# Editing a minibinder against a peptidase A2 domain

An exposed strand is an awkward surface to grip: its backbone needs well-aligned hydrogen-bond partners, while its side chains may call for very different chemistries. At this site on a peptidase A2 domain-containing protein from an Acidobacteriota bacterium, glutamates alternate with small nonpolar residues, and a nearby helix also mixes charged and oily groups. All structures and binding outcomes here are computed, with none measured.

Target sequence: MSESLTFAKTYKYDTTKTGISLPVVLQAGAEAVEVNAKLDTGASYCIFERKYGELLNLVVESGEPTTFRTVTGSFLTYGHEATLTTLGLRWEATVYSIAEDEIKGNVLGRTGWLDRVKLGLIDYEGKLLLSSYTE

Starting binder: MKKKEKYYFIDEKGVKMYIVKVNYDGEEILVIKADPDKIDSKEFVKYYFEFKSGKIKNYEKLN

Structure prediction before any mutation:
């Protein structure tokens, strides 16, 4: 038995770059900013550099403190509600702002991004296919 | 974060949209700001890309 999926959105990414990145717009309150973020199916949450929280006029430390571990160490974040828009698909989720300004990386993980979509990857073509999880 | 350039434009519904270009450690980042009671997140995203692509030409510099 074969299965098939139908996707509403297509995005071409640069296959010469490390990782698969795509633009996401974050909105909180009266501010919105676009972030180029890496798709990471191994990450549990969506994590963004501190500067984006500041640009959204968030009091970063007012969020829920959460420490994330990586293969190279750990780092503190703070959770904040935001609206995420990816290729025209929009939803609200908690995102995590990195506490330390020197720690870089913007990640789209399972909770708040992957769990909201159907995702297809044709990596040798640099093609990402996307639909809302209800489509 | 050392230098900001601020602009605005008024959309077709009369809603004032602020645009802030921020130089953050050598990276120029565009921030869009508007009253969330008058404009939703889809409209934010539309205006972001319209400004970035140069479709919005009637904006004015603040300060």
């Amino acid at each position: 038995m074969s299965e098939s999926l139908t996707f509403a959105k297509t995005y071409k990414y640069d296959t010469t770059k490390t990782g698969i990145s795509l633009p996401v717009v974050l909105q909180a309150g009266a501010e919105a900013v676009e972030v180029n973020a890496k798709l990471d199916t191994g990450a549990s949450y969506c994590i963004f550099e501190r500067k984006y929280g500041e640009l959204l006029n968030l009091v970063v430390e007012s969020g829920e403190p959460t420490t994330f571990r990586t293969v190279t160490g750990s780092f503190l974040t703070y959770g904040h509600e935001a609206t995420l828009t990816t290729l025209g698909l929009r939803w609200e989720a908690t995102v995590y702002s990195i506490a330390e300004d020197e720690i870089k990386g913007n990640v789209l993980g399972r909770t708040g991004w992957l769990d909201r979509v159907k995702l297809g990857l044709i990596d040798y073509e640099g093609k990402l296919l996307l639909s809302s999880y209800t489509e | 974060m050392k230098k900001k350039e601020k602009y605005y434009f008024i959309d077709e519904k009369g809603v004032k949209m602020y645009i802030v270009k921020v130089n953050y450690d050598g990276e120029e980042i565009l921030v869009i700001k508007a009253d969330p009671d008058k404009i939703d997140s889809k409209e934010f995203v539309k205006y972001y890309f319209e400004f970035k692509s140069g479709k919005i030409k009637n904006y004015e510099k603040l300060n």

Each mutant is made from the running best, initially the starting binder. Residues belong to the binder unless marked as the target's.

## K4I and K33S

K4, in strand 1, has no steady target contact, while K33, in strand 3, forms a salt bridge with target E31. What does replacing both lysines do?

The mutant is a better predicted binder, and both edits carry forward. S33 still touches target E31, while E27 and I29 gain contacts with target Y52, and V31 with target V33. A shorter side chain may let the strand settle, though neither edit is isolated.

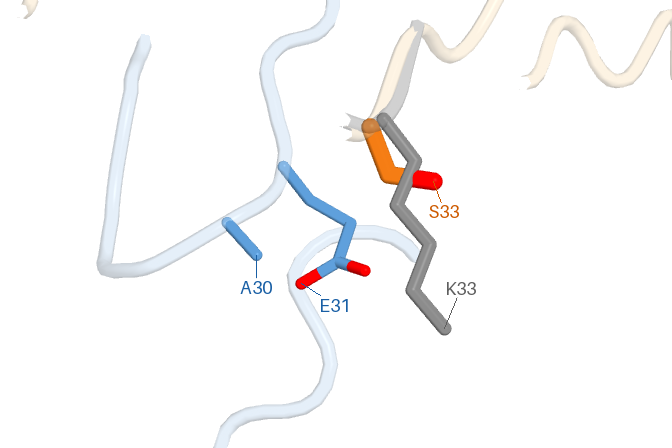
K33S beside target A30 and E31, with the old side chain gray, the new one orange and target residues blue. Only one of the repeated predictions is pictured each time, with dashes for its possible hydrogen bonds; the text goes by what most predictions agree on, which may be fewer bonds.

## Y24F and S33G

Y24 rests against target K51 and L55, and S33 against target E31. Can both give up their hydroxyls?

This pair underperforms badly in silico, with no reliable placement on the target. Glycine may loosen the strand, or the tyrosine hydroxyl may matter.

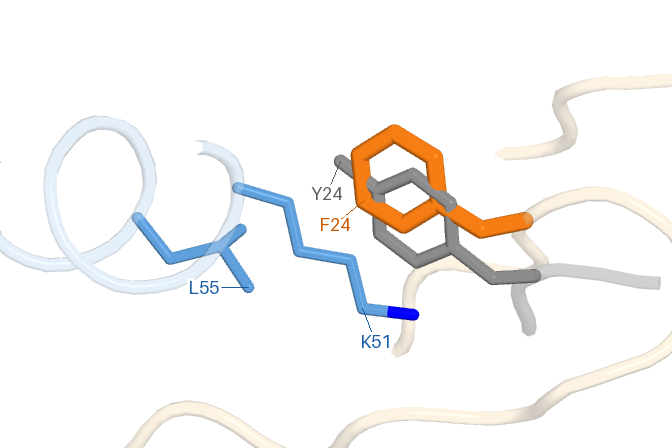
Y24F with target K51 and L55.

## E27I and L30K

E27 forms a salt bridge with target K51 and a hydrogen bond with target Y52; L30 only grazes target A32, V33 and E34. What if one position loses a charge and the other gains one?

The result is a far poorer predicted binder whose position is uncertain. Losing the salt bridge is a plausible cause, but the new lysine could contribute.

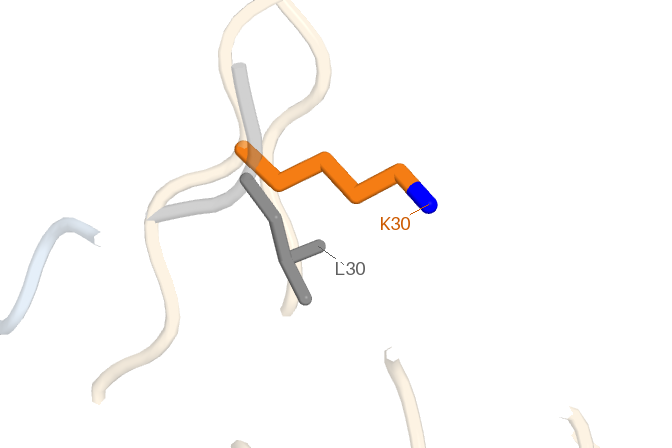
L30K, with no target residue near enough to draw.

## V31D and F44N

V31 lies against target E31, V33 and L55, and F44, in the binder's helix, covers target Q27, A30, E31 and A32. How do polar replacements fare?

They underperform severely in silico, leaving no dependable complex. Burying polar groups probably costs too much, and target E31 may repel the aspartate.

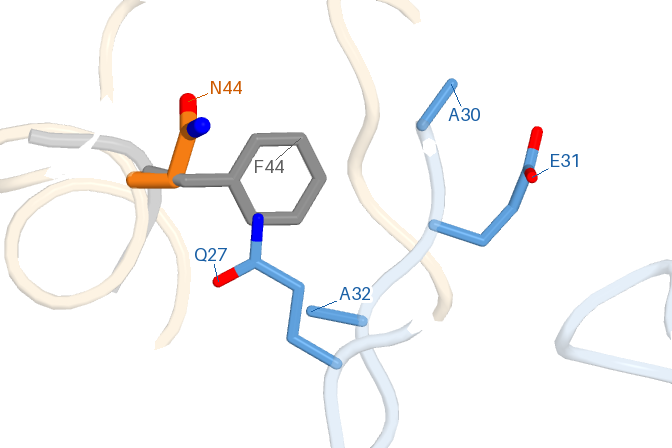
F44N laid onto the earlier design's pose, with target Q27, A30, E31 and A32.

## I29S and F44N

I29 meets target K51, Y52 and L55, while F44 covers the patch around target A30. What happens when serine at 29 accompanies the asparagine?

The mutant is a poorer predicted binder and cannot be placed with confidence. Both edits remove nonpolar surface, so either could be responsible.

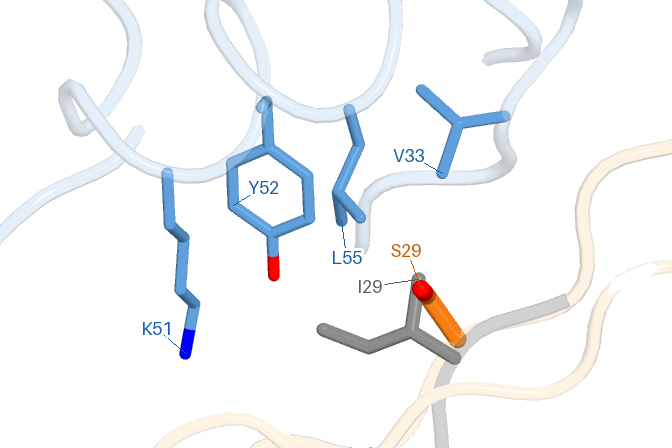
I29S laid onto the earlier design's pose, with target V33, K51, Y52 and L55.

## V31G and Y48M

V31 spans the target's strand and helix. Y48 touches target V25 and E34 and hydrogen-bonds to the latter's backbone. Can glycine and methionine stand in?

In silico the pair underperforms, and its binding geometry is unresolved. Glycine likely leaves a gap, and methionine cannot donate the hydrogen bond that tyrosine does.

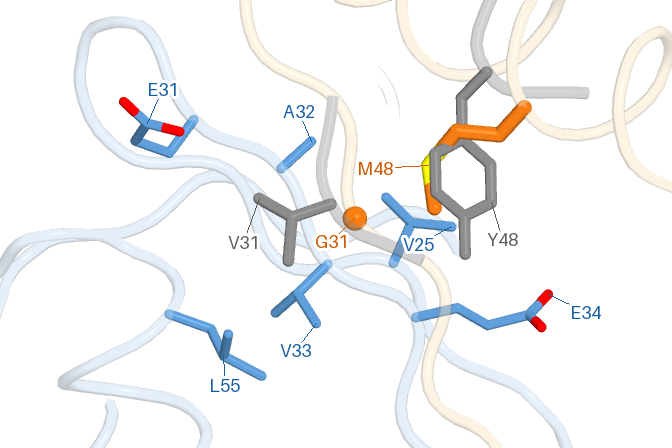
Y48M and V31G with target V25, E31, A32, V33, E34 and L55.

## A34V and K52R

A34 makes a backbone hydrogen bond with target A30, and K52 a salt bridge with target E34. What comes of larger residues with similar chemistry?

A poorer predicted binder results, with no clear docking position. Arginine keeps the charge, so crowding by valine is the simpler guess, though the edits are not separated.

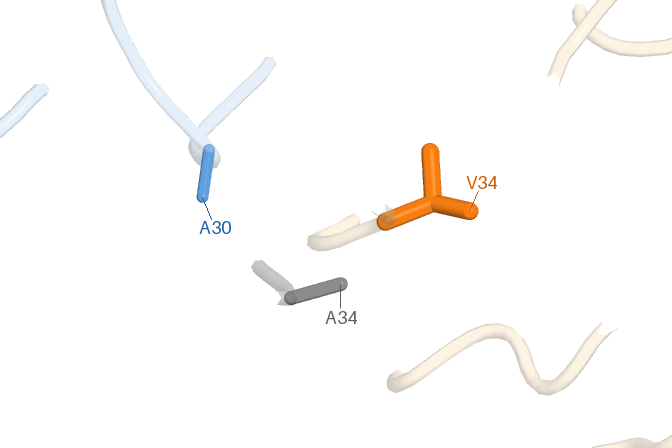
A34V next to target A30.

## V20L

V20, in strand 2, makes no lasting target contact. Does an extra carbon matter there?

Predicted binding is about the same, and the running best keeps valine. L20 also stays clear of the target, which probably explains the indifference, although Y48 gains a hydrogen bond to target E34.

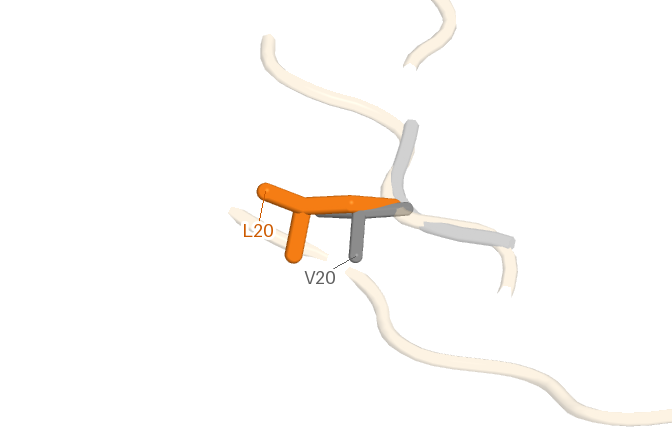
V20L, with no target residue close enough to show.

## D40T and S41P

D40 sits in a loop without steady target contact, and S41, at the start of the helix, hydrogen-bonds to target R90. How do threonine and proline compare?

The mutant outperforms the running best in silico and replaces it. P41 only brushes target Q27, T83 and R90, but P36 now meets target G29, V45 target V25, and F49 target E34. Proline often suits a helix's first turn and may steady this one, though D40T could share the credit.

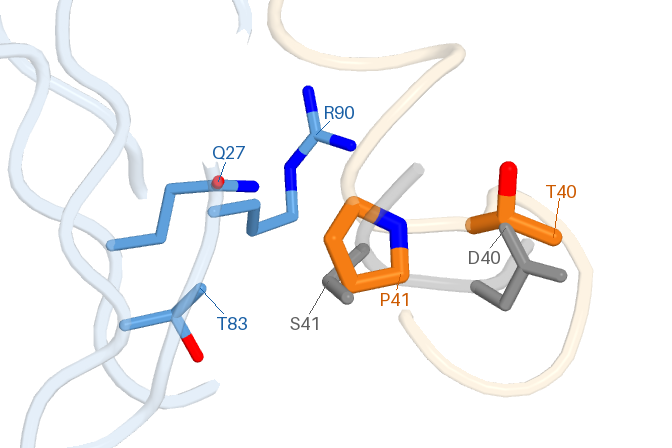
S41P and D40T with target Q27, T83 and R90.

## P36K

The loop residue P36 leans on target G29 and A30. What does lysine do in its place?

This single edit yields a far poorer predicted binder with no trustworthy pose. Proline's compact ring probably shapes the loop in a way that a flexible, charged chain cannot.

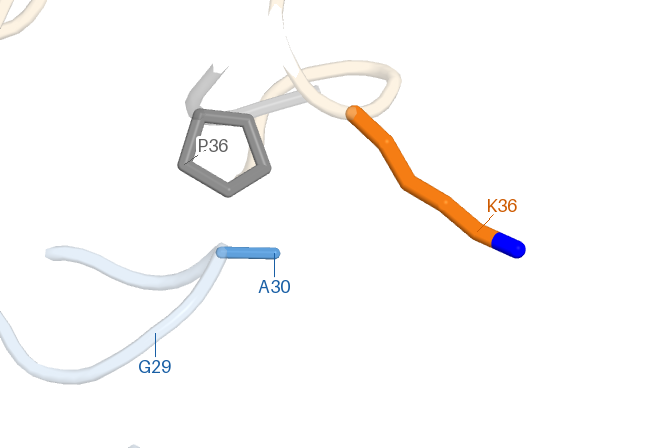
P36K laid onto the earlier design's pose, with target G29 and A30.

## V31L and S33T

V31 contacts target E31, V33 and L55, and S33 now hydrogen-bonds to target E31. What follows from adding a carbon to each?

The mutant underperforms by a wide margin in silico, and no convincing complex emerges. The strand may fit too closely for extra bulk at one or both positions.

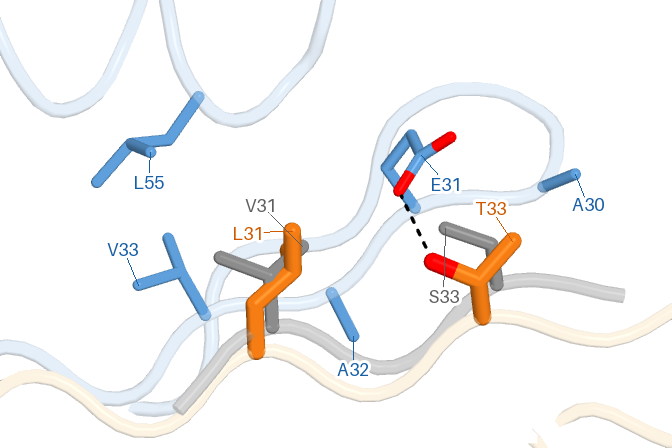
V31L and S33T with target A30, E31, A32, V33 and L55.

## E27S and I32V

E27 pairs with target K51, while I32 touches target A32 and shares a backbone hydrogen bond with it. Can both be shortened?

Shortening them makes a much poorer predicted binder of uncertain placement. As with E27I, the lost charge pair is a suspect, but the accompanying edit prevents a verdict.

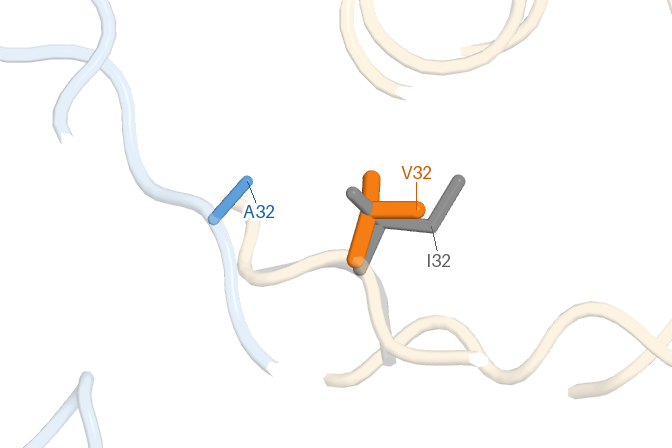
I32V beside target A32.

## V31I and S33R

V31 and S33 both touch target E31, with V31 also reaching target V33 and L55. Isoleucine retains valine's branching, and arginine could pair with the glutamate. How does this combination do?

It underperforms heavily in silico, without a well-defined bound position. Added bulk may again be the trouble, consistent with the earlier gain when K33 became serine.

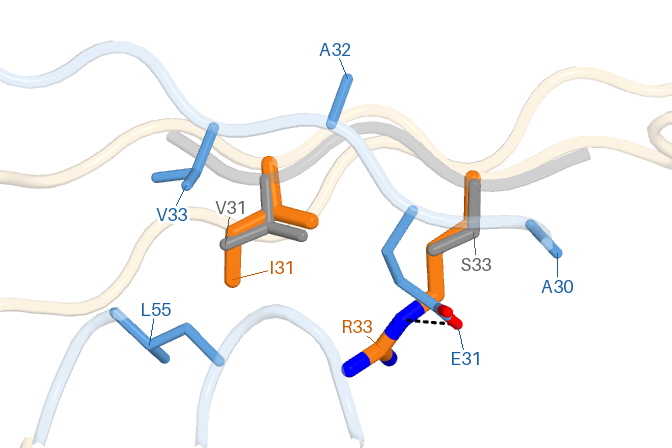
V31I and S33R with target A30, E31, A32, V33 and L55.

## F44L

In the running best, F44 sits against target Q27 and A30. What is the effect of trading its ring for leucine?

The mutant is a far better predicted binder and becomes the running best. L44 rests on target A32 instead, and P36 loses contact with target G29. Together with the asparagine mutants, this suggests a spot that favors nonpolar character but accommodates leucine more easily than a ring.

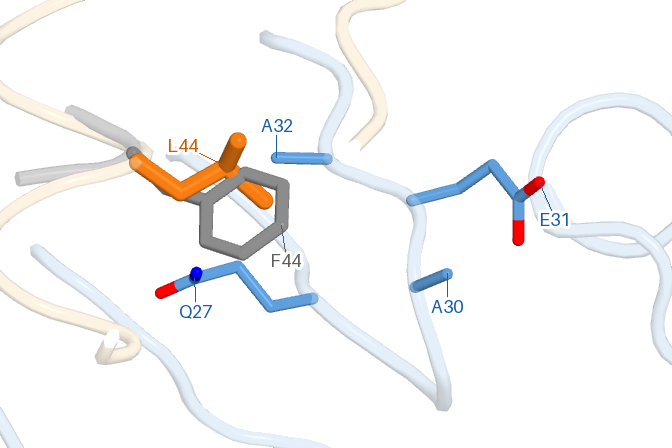
F44L with target Q27, A30, E31 and A32.

## I32V and K42R

I32 pairs backbones with target A32, and K42 lies along target R90. Do two conservative edits change anything?

The mutant greatly underperforms in silico. V32 keeps the backbone bond and L44 gains contact with target E31, but F49 loses target E34, and R42 puts its charge near target R90. Repulsion is a likely cause, although I32V has now appeared in two much poorer mutants.

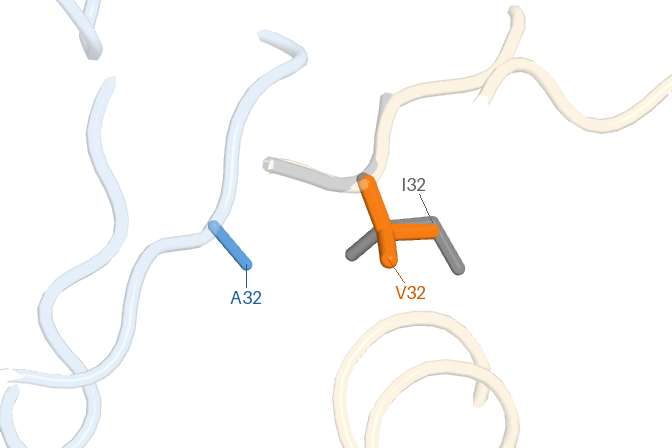
I32V with target A32.

## F49I

F49 covers target V25 and E34. How does an aliphatic side chain serve at this helix position?

A far poorer predicted binder results. I49 has no steady target contact, and hydrogen bonds from P41 to target Q27 and from Y48 to target E34 disappear, despite new packing by P41, L44 and Y48. Isoleucine probably lacks the ring's reach, and the helix may shift as a result.

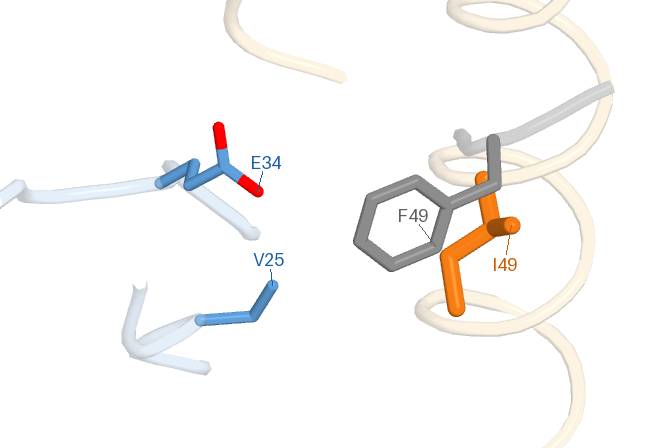
F49I with target V25 and E34.

## The design with K4I, K33S, D40T, S41P and F44L

The overall best is the F44L mutant, a far better predicted binder than the start, with a confidently modelled interface.

Final sequence: MKKIEKYYFIDEKGVKMYIVKVNYDGEEILVISADPDKITPKELVKYYFEFKSGKIKNYEKLN

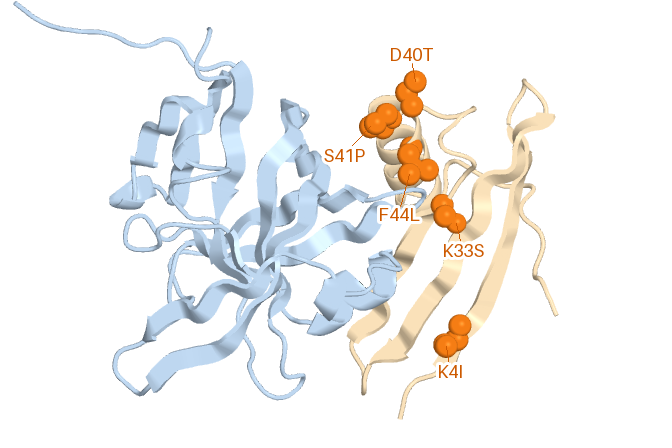
The final complex, with the target pale blue, the binder pale orange and side chains that differ from the start as orange spheres.

The predictions favor a binder whose backbone at positions 32 and 34 pairs with target A32 and A30. Alongside, Y24, I29 and V31 cover target L55, an acid at 27 meets target K51, serine suits 33, and proline suits the loop at 36.

On the binder's helix, they favor leucine at 44 against target A32 and phenylalanine at 49 against target V25 and E34. Proline at 41 begins the helix, V45 touches target Q27 and T85, and Y48 and K52 give target E34 polar partners.

The evidence is cleanest at 36, 44 and 49, where single edits decide the comparison. Paired edits argue more tentatively against resizing or charging V31, adding bulk at 33 or 34, removing the acid at 27, making 44 polar, or placing arginine beside target R90.